# Mutating a nanobody against a ribosomal subunit interface protein

The target, a ribosomal subunit interface protein (or one domain of it) from an unclassified Oleiphilus: MLYLNVNEKVLAYWERTIDLYYNIHLGSLVDDIESVNLFIDKQTSVQDTVYRCELDVIPANGQKISIALELENCGAAIEQIFAKARRSMLRRIRGINEPKTVAQTG

The starting nanobody: QVKLEESGGGLVQAGGSLRLSCAASGRTRLIYEMGWFRQTPGKERELVAAINPGNTDTHYADSVKGRFTISRDNAKSTVYLQMNSLKPEDTAVYYCAARTNRGSFDYWGPGTQVTVSS

Folding the sequences together gives this model.
Amino acid sequence: MLYLNVNEKVLAYWERTIDLYYNIHLGSLVDDIESVNLFIDKQTSVQDTVYRCELDVIPANGQKISIALELENCGAAIEQIFAKARRSMLRRIRGINEPKTVAQTG
Amino acid sequence: QVKLEESGGGLVQAGGSLRLSCAASGRTRLIYEMGWFRQTPGKERELVAAINPGNTDTHYADSVKGRFTISRDNAKSTVYLQMNSLKPEDTAVYYCAARTNRGSFDYWGPGTQVTVSS
Repeated sequence: MLYLNVNEKVLAYWERTIDLYYNIHLGSLVDDIESVNLFIDKQTSVQDTVYRCELDVIPANGQKISIALELENCGAAIEQIFAKARRSMLRRIRGINEPKTVAQTG
Repeated sequence: QVKLEESGGGLVQAGGSLRLSCAASGRTRLIYEMGWFRQTPGKERELVAAINPGNTDTHYADSVKGRFTISRDNAKSTVYLQMNSLKPEDTAVYYCAARTNRGSFDYWGPGTQVTVSS
């Protein structure tokens, strides 16, 4: 299930686009995902406006995936954060137990 | 717009357990946080526990840490409070509450009485 913690103005303008990119990137993975939380904050500095997007994905099995990015273009930020989430989920779903590289202890 | 309804309250002996449930309806995808407040007569409501149902982040009042556990079932749009090792001072009306942003909790259930006898 997708949860949206987005201010009212961003939600009013972007809600359909959020749902579109959610479905494009994660729609085929819904059985592998317990929940998704999207946070969008519009950050205004002296000269620039940026959108900080945070996405938490709770897989049906495994640890939470947390992704964050900032872009001046809100639509691009939404698309890119869902695309990153898809790549991360595909790595998890493959369940490929690559041999762990032994960590060097010093 | 979110509507909340609590269940699971009642009378229990000290040291016992209860599980409260809060079912949410309406635009539940906009919930930032859901949780439980409690109130005794003549006092202000105090936060007991809260959870973000989307990312499972939780927090608890110090007085209930280790004894109470908040959890969620997103398929049912329901949040649970498992209350263990109950004490008489836990006696209160417990209210489910929700907020859709990081401001004040704006949505409240009607409340459910929890009474812990010694």

The site spans the target's strands and a stretch of helix. The nanobody's CDR1 lies along target L4 and N5 and reaches helix residues L11, E15 and D19. CDR2 meets target Y3, S35, D56, I58 and K64, CDR3 touches target F39, and the framework contacts target Y3, E34 and S35. Residues are numbered sequentially along each chain, not by an antibody scheme.

All structures and binding changes here are computed, not measured. Each variant mutates the baseline, the best nanobody so far, and is compared with it.

## N to Y at position 55, D to A at position 106

N55 in CDR2 packs against and hydrogen bonds to target D56, and makes a backbone hydrogen bond with target K64. D106 in CDR3 has no stable contact. Predicted affinity increases, and this variant becomes the baseline.

Y55 keeps a hydrogen bond to target D56 while packing against target N37, F39, D56 and K64. A106 stays off the interface, and nanobody D57 loses its salt bridge to target K64. Tyrosine's broad ring and polar tip plausibly suit this mixed surface, although the two mutations are not separated.

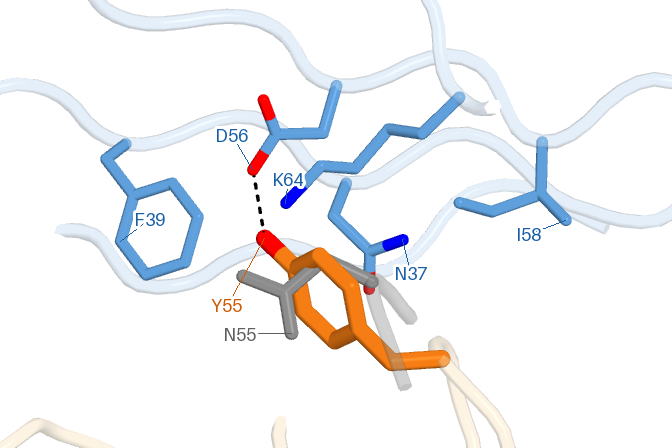
N to Y at position 55 beside target N37, F39, D56 and K64, with the old side chain gray, the new one orange and target residues blue. Only one of the repeated predictions is pictured each time, with dashes for its possible hydrogen bonds; a bond that most other predictions lack is treated as absent in the text.

## N to G at position 101, R to S at position 102

In CDR3, N101 grazes target N5, while R102 rests on target F39 and forms a salt bridge with target E54. The pair is predicted to be harmless but no improvement, so the baseline stays.

G101 still grazes target N5, and S102 has no lasting contact. The arginine's interactions appear dispensable in this setting.

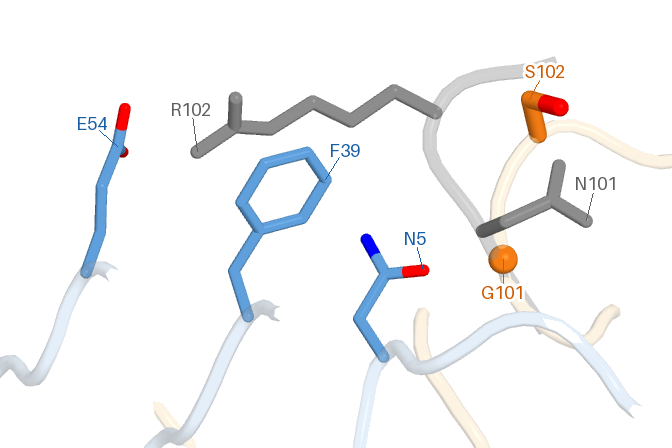
R to S at position 102 and N to G at position 101, with target N5, F39 and E54.

## L to A at position 30, Y to I at position 32

In CDR1, L30 lies against target L4 and L11, and Y32 against target N5 and F39. These mutations are predicted to be very harmful and are dropped.

The model cannot place this variant with confidence. Losing nonpolar bulk and an aromatic ring may leave the loop poorly supported, but there are no contacts to confirm it.

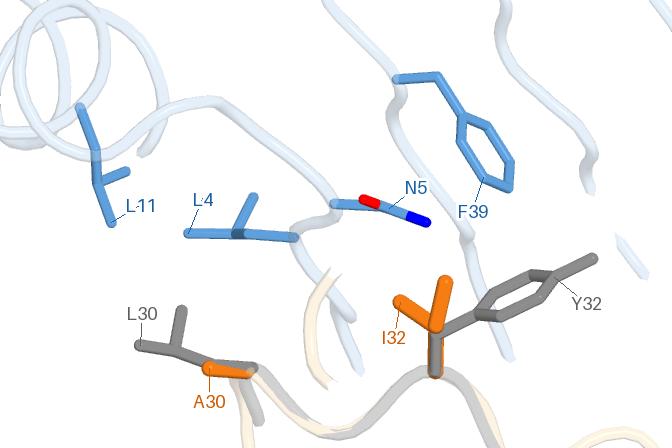
Y to I at position 32 and L to A at position 30, laid onto the earlier design's pose near target L4, N5, L11 and F39.

## T to R at position 56, G to S at position 103

Neither T56 in CDR2 nor G103 in CDR3 holds a steady contact in the baseline. Together the mutations are predicted to be helpful, and both are carried forward.

R56 packs against target E34 and forms a salt bridge with it. S103 makes no stable contact, and nanobody R102 lets go of target E54. A long, positive side chain reaching an acid is the likeliest source of the gain, though the serine could contribute indirectly.

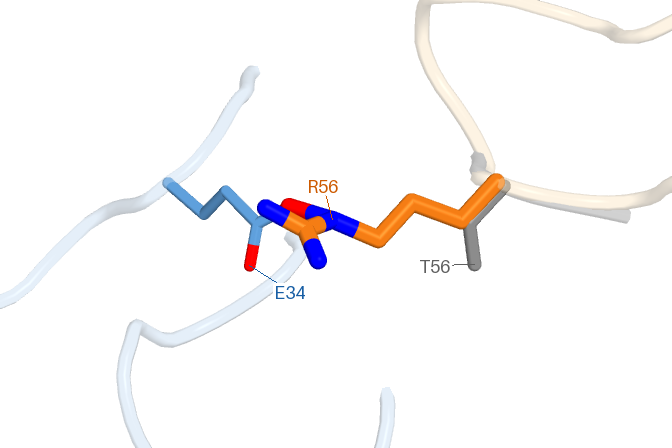
T to R at position 56, with target E34.

## R to Y at position 29, Y to S at position 32

R29 packs on target L4, hydrogen bonds to it backbone to backbone, and forms salt bridges with target E15 and D19. Y32 now rests on target F39 alone. Predicted affinity decreases sharply, and the baseline stands.

Y29 preserves the L4 contacts and packs against and hydrogen bonds to target E15, but the salt bridges are gone. S32 only brushes target N5. Both the lost charge pairing and the lost ring contact could matter.

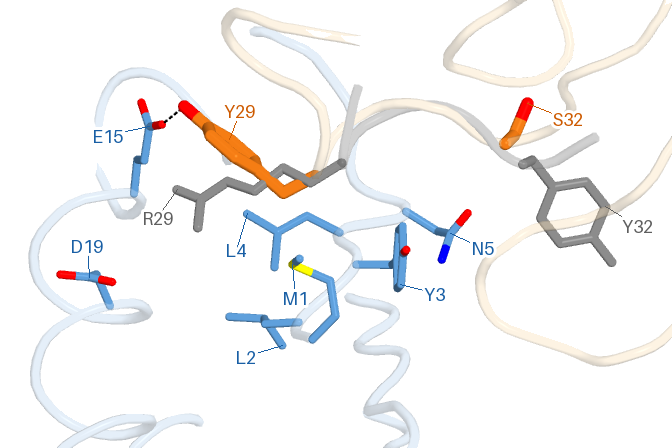
R to Y at position 29 and Y to S at position 32, with target L4, N5, E15 and D19.

## L to F at position 30, R to G at position 56

L30 only lightly touches target L4 and L11 in this baseline, while R56 pairs with target E34. The variant is predicted to be strongly harmful and is set aside.

F30 packs against both leucines, but G56 loses E34. Nanobody R27 also loses its salt bridge to target E15, and Y32 and Y55 leave target F39. The larger ring may shift the nanobody, compounding the loss of the arginine.

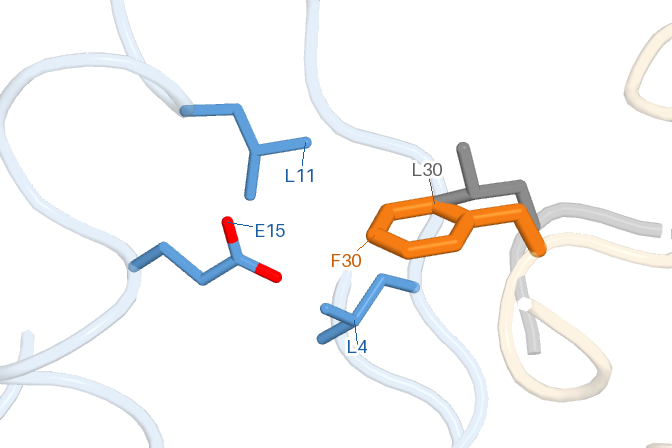
L to F at position 30, with target L4, L11 and E15.

## P to G at position 53, Y to S at position 55

P53 sits against target Y3, and Y55 covers target N37, F39, D56 and K64. Predicted affinity decreases greatly, so neither mutation is kept.

No reliable pose emerges. Glycine may loosen a loop that proline held in shape, and serine is probably too small to replace the ring.

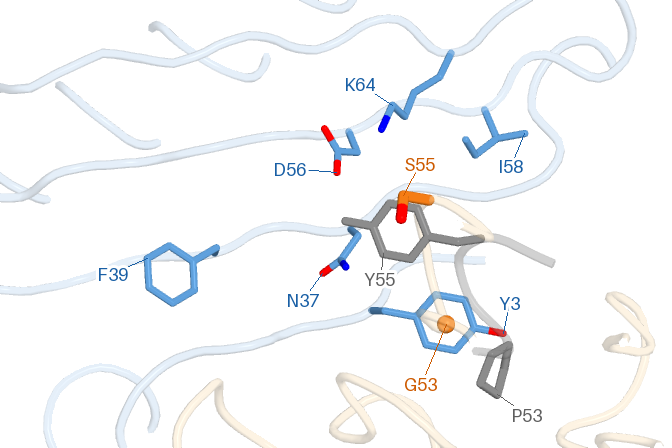
Y to S at position 55 and P to G at position 53, with target Y3, N37, F39, D56 and K64.

## R to H at position 29, Y to F at position 32

R29 links target L4 with the acidic E15 and D19, and Y32 touches target F39. This combination is predicted to be very harmful and is discarded.

The pose is too uncertain to read. Histidine is shorter than arginine and mostly uncharged, which could cost the salt bridges. Whether phenylalanine alone would serve at position 32 remains open.

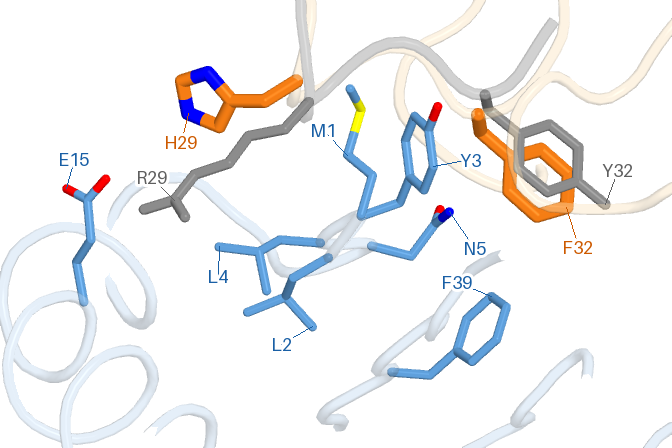
R to H at position 29 and Y to F at position 32, with target L4, E15 and F39.

## G to M at position 54, Y to W at position 55

G54 makes backbone hydrogen bonds with target S35 and N37, next to the patch under Y55. A large decrease in predicted affinity leaves the baseline unchanged.

M54 packs against target S35, N37 and I58, but the backbone bonds disappear. W55 touches target D56 and K64 without a hydrogen bond. Nanobody P53 loses target Y3, Y32 loses target F39, and R72 loses its salt bridge to target E34. The added bulk may keep CDR2 from settling against the strands.

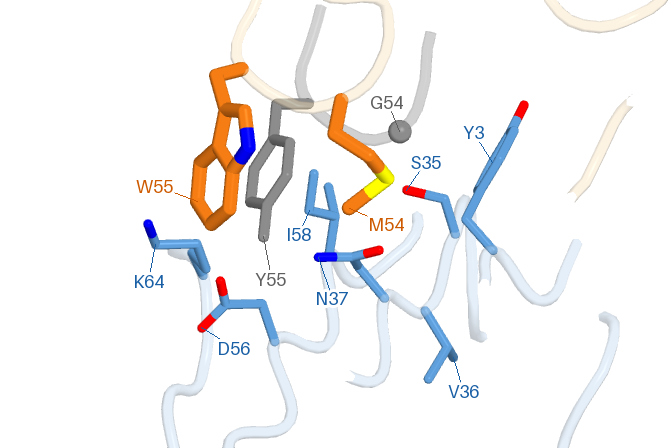
Y to W at position 55 and G to M at position 54, with target S35, N37, D56, I58 and K64.

## Y to N at position 55, R to T at position 56

These mutations restore the starting residues in place of Y55, which spans target N37, F39, D56 and K64, and R56, which pairs with target E34. They are predicted to be strongly harmful and are not adopted.

N55 contacts only target D56, and T56 skims target I58. Nanobody D57 regains its salt bridge to target K64, evidently without compensating. This supports crediting the earlier gains to CDR2, since A106 and S103 are still present.

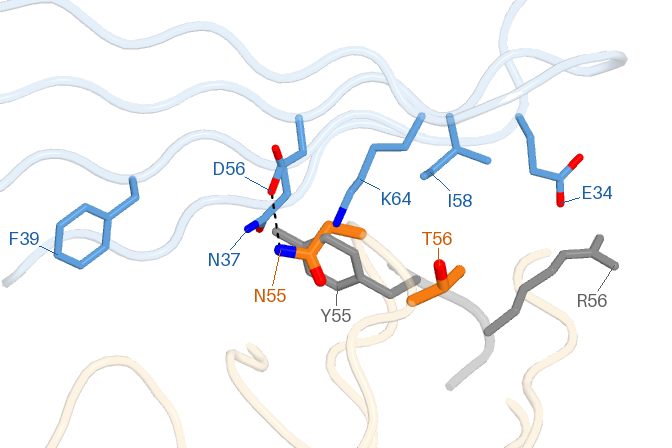
Y to N at position 55 and R to T at position 56, with target E34, N37, F39, D56 and K64.

## L to S at position 30, Y to H at position 55

L30 grazes target L4 and L11, while Y55 packs across the strands and hydrogen bonds to target D56. Predicted affinity decreases steeply, and the baseline is retained.

The model finds no convincing placement. Histidine's smaller ring may not match tyrosine's reach, and serine puts a polar group beside leucines, but the blame cannot be divided.

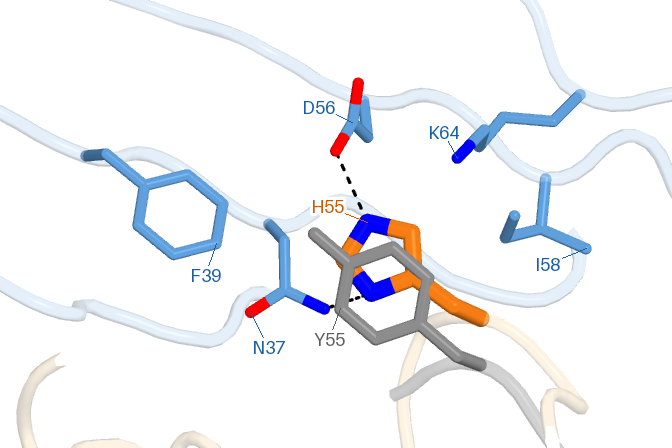
Y to H at position 55, with target N37, F39, D56 and K64.

## Y to S at position 55, N to G at position 101

Y55 lies over target N37, F39, D56 and K64, and N101 now packs against target N5. The pair is predicted to be very harmful and is left behind.

S55 just reaches target I58, G101 just reaches target N5, and nanobody G54 loses its bond to target N37. Because G101 was tolerated in an earlier pairing, the missing tyrosine is the likelier cause.

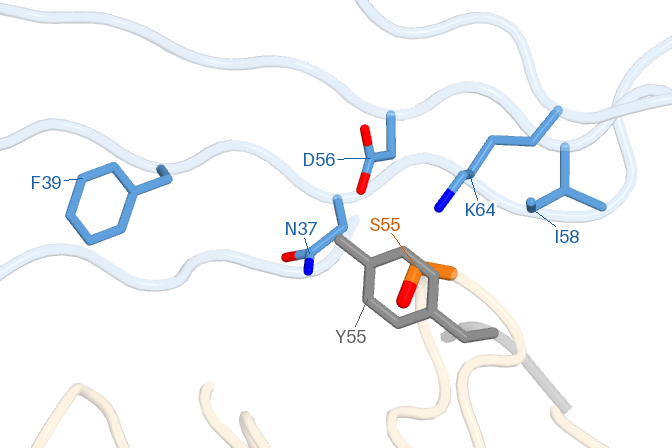
Y to S at position 55, with target N37, F39, D56, I58 and K64.

## T to I at position 28, N to Y at position 101

T28 in CDR1 brushes target M1 and Y3, and N101 rests on target N5. Predicted affinity increases, making this the new baseline.

I28 packs against target M1. Y101 keeps N5 and extends to target F39, while nanobody R102 gains a salt bridge with target D41. Both mutations offer more nonpolar surface to a nonpolar neighbor, so either or both may explain the gain.

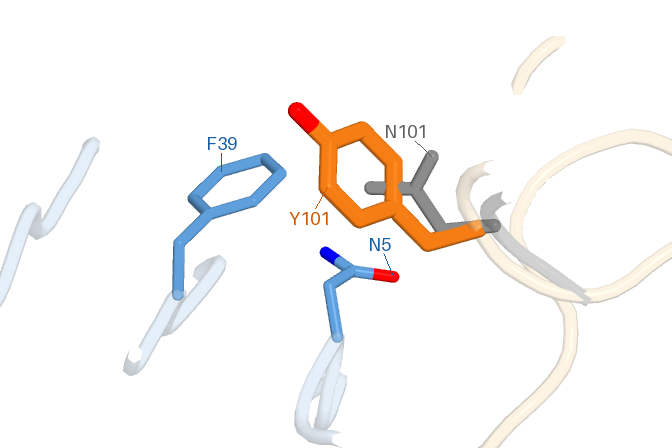
N to Y at position 101, with target N5 and F39.

## I to L at position 28, G to I at position 54

I28 lies against target M1, and the backbone of G54 bonds to target S35 and N37. The variant is predicted to be highly harmful and is dropped.

L28 has only glancing contact with target M1 and Y3. I54 packs against target Y3 and N37, but the backbone bonds vanish and nanobody P53 loses target Y3. This echoes the methionine variant and suggests that position 54 has little room for bulk.

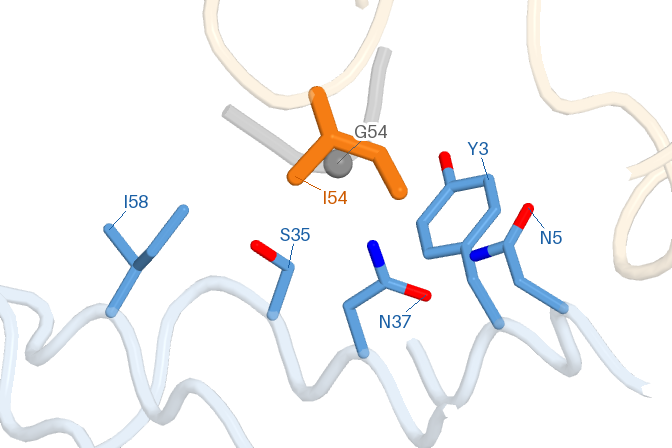
G to I at position 54, with target Y3, S35 and N37.

## R to M at position 29, Y to N at position 101

R29 holds target L4, E15 and D19, and Y101 spans target N5 and F39. Predicted affinity decreases substantially, so the baseline stays.

M29 retains the L4 contacts but cannot form salt bridges. N101 only skims target N5, V6 and N7, and nanobody R102 loses target D41. As with tyrosine at position 29, holding L4 seems insufficient, although the lost CDR3 ring may share the blame.

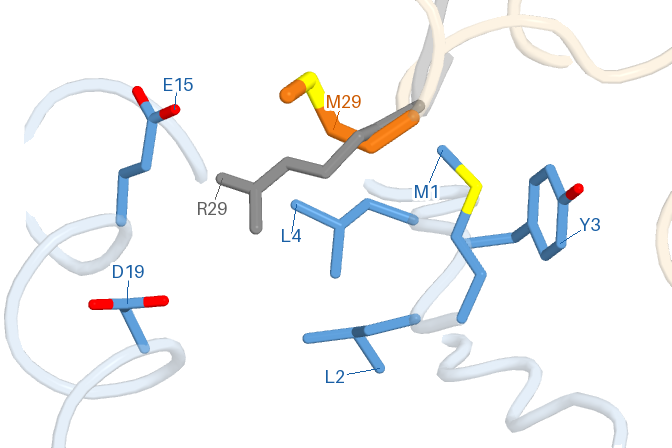
R to M at position 29, with target L4, E15 and D19.

## I to F at position 28, Y to N at position 55

I28 touches target M1, and Y55 touches target N37, F39, D56 and K64. These mutations are predicted to be very harmful and are not kept.

F28 lies against target Y3 instead of M1. N55 again hydrogen bonds to target D56 but leaves the surrounding patch uncovered, and nanobody G54 loses its bond to target N37. The tyrosine's value thus appears to extend beyond its hydrogen bond.

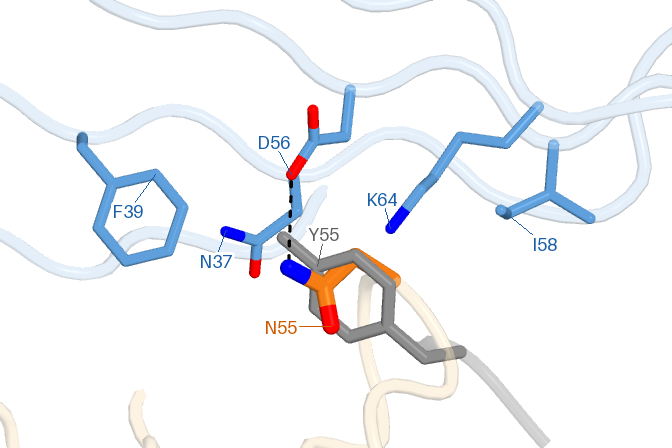
Y to N at position 55, with target N37, F39, D56 and K64.

## R to M at position 27, P to S at position 53

R27 in CDR1 forms a salt bridge with target E15, and P53 packs against target Y3. Predicted affinity decreases by a wide margin, and the baseline holds.

M27 merely grazes target L11. S53 still packs against target Y3 and adds a backbone hydrogen bond to it. The lost salt bridge is the more visible cost, though a more flexible CDR2 could also contribute.

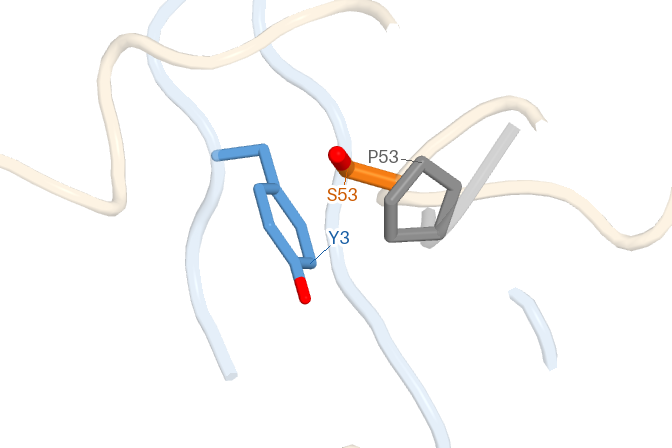
P to S at position 53, with target Y3.

## Y to L at position 32, Y to K at position 101

Both tyrosines rest on target F39, and Y101 also touches target N5. Replacing them is predicted to be strongly harmful, so both stay.

L32 packs against target N5, and K101 finds no stable partner. Nanobody Y55 also loses target F39, and R102 loses target D41. The aromatic cluster around F39 appears to come apart.

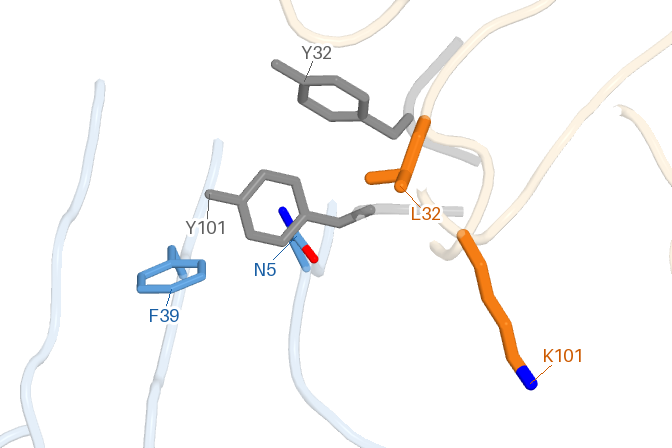
Y to K at position 101 and Y to L at position 32, with target N5 and F39.

## The final design

The best design overall is: QVKLEESGGGLVQAGGSLRLSCAASGRIRLIYEMGWFRQTPGKERELVAAINPGYRDTHYADSVKGRFTISRDNAKSTVYLQMNSLKPEDTAVYYCAARTYRSSFAYWGPGTQVTVSS

It carries I28, Y55, R56, Y101, S103 and A106 in place of the starting residues. Its predicted affinity is far higher than the starting nanobody's, and its interface is modelled with confidence.

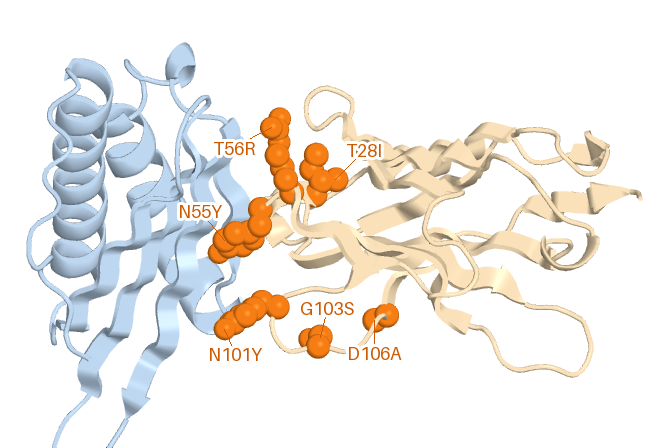
The whole final complex, with the target pale blue, the nanobody pale orange and side chains that differ from the start as orange spheres.

## What this target wants from a binder

The predictions favor aromatic rings around target F39, supplied by nanobody Y32, Y55 and Y101. The case is strongest for Y55, which also covers target N37 and K64 and hydrogen bonds to target D56.

They also favor positive side chains facing the target's acids: nanobody R27 at E15, R29 at E15 and D19, and R56 at E34. Nanobody R102 reaches target D41, though it seemed dispensable in an earlier baseline.

Close fit appears to matter too. Nanobody G54 brings its backbone to target S35 and N37, P53 rests on target Y3, I28 meets target M1, and R29 bonds to the backbone of target L4.

The predictions argue against bulk at position 54, uncharged replacements at 27, 29 and 56, and giving up the tyrosines, especially Y55. Because every variant carries two mutations, preferences at single positions remain inferences.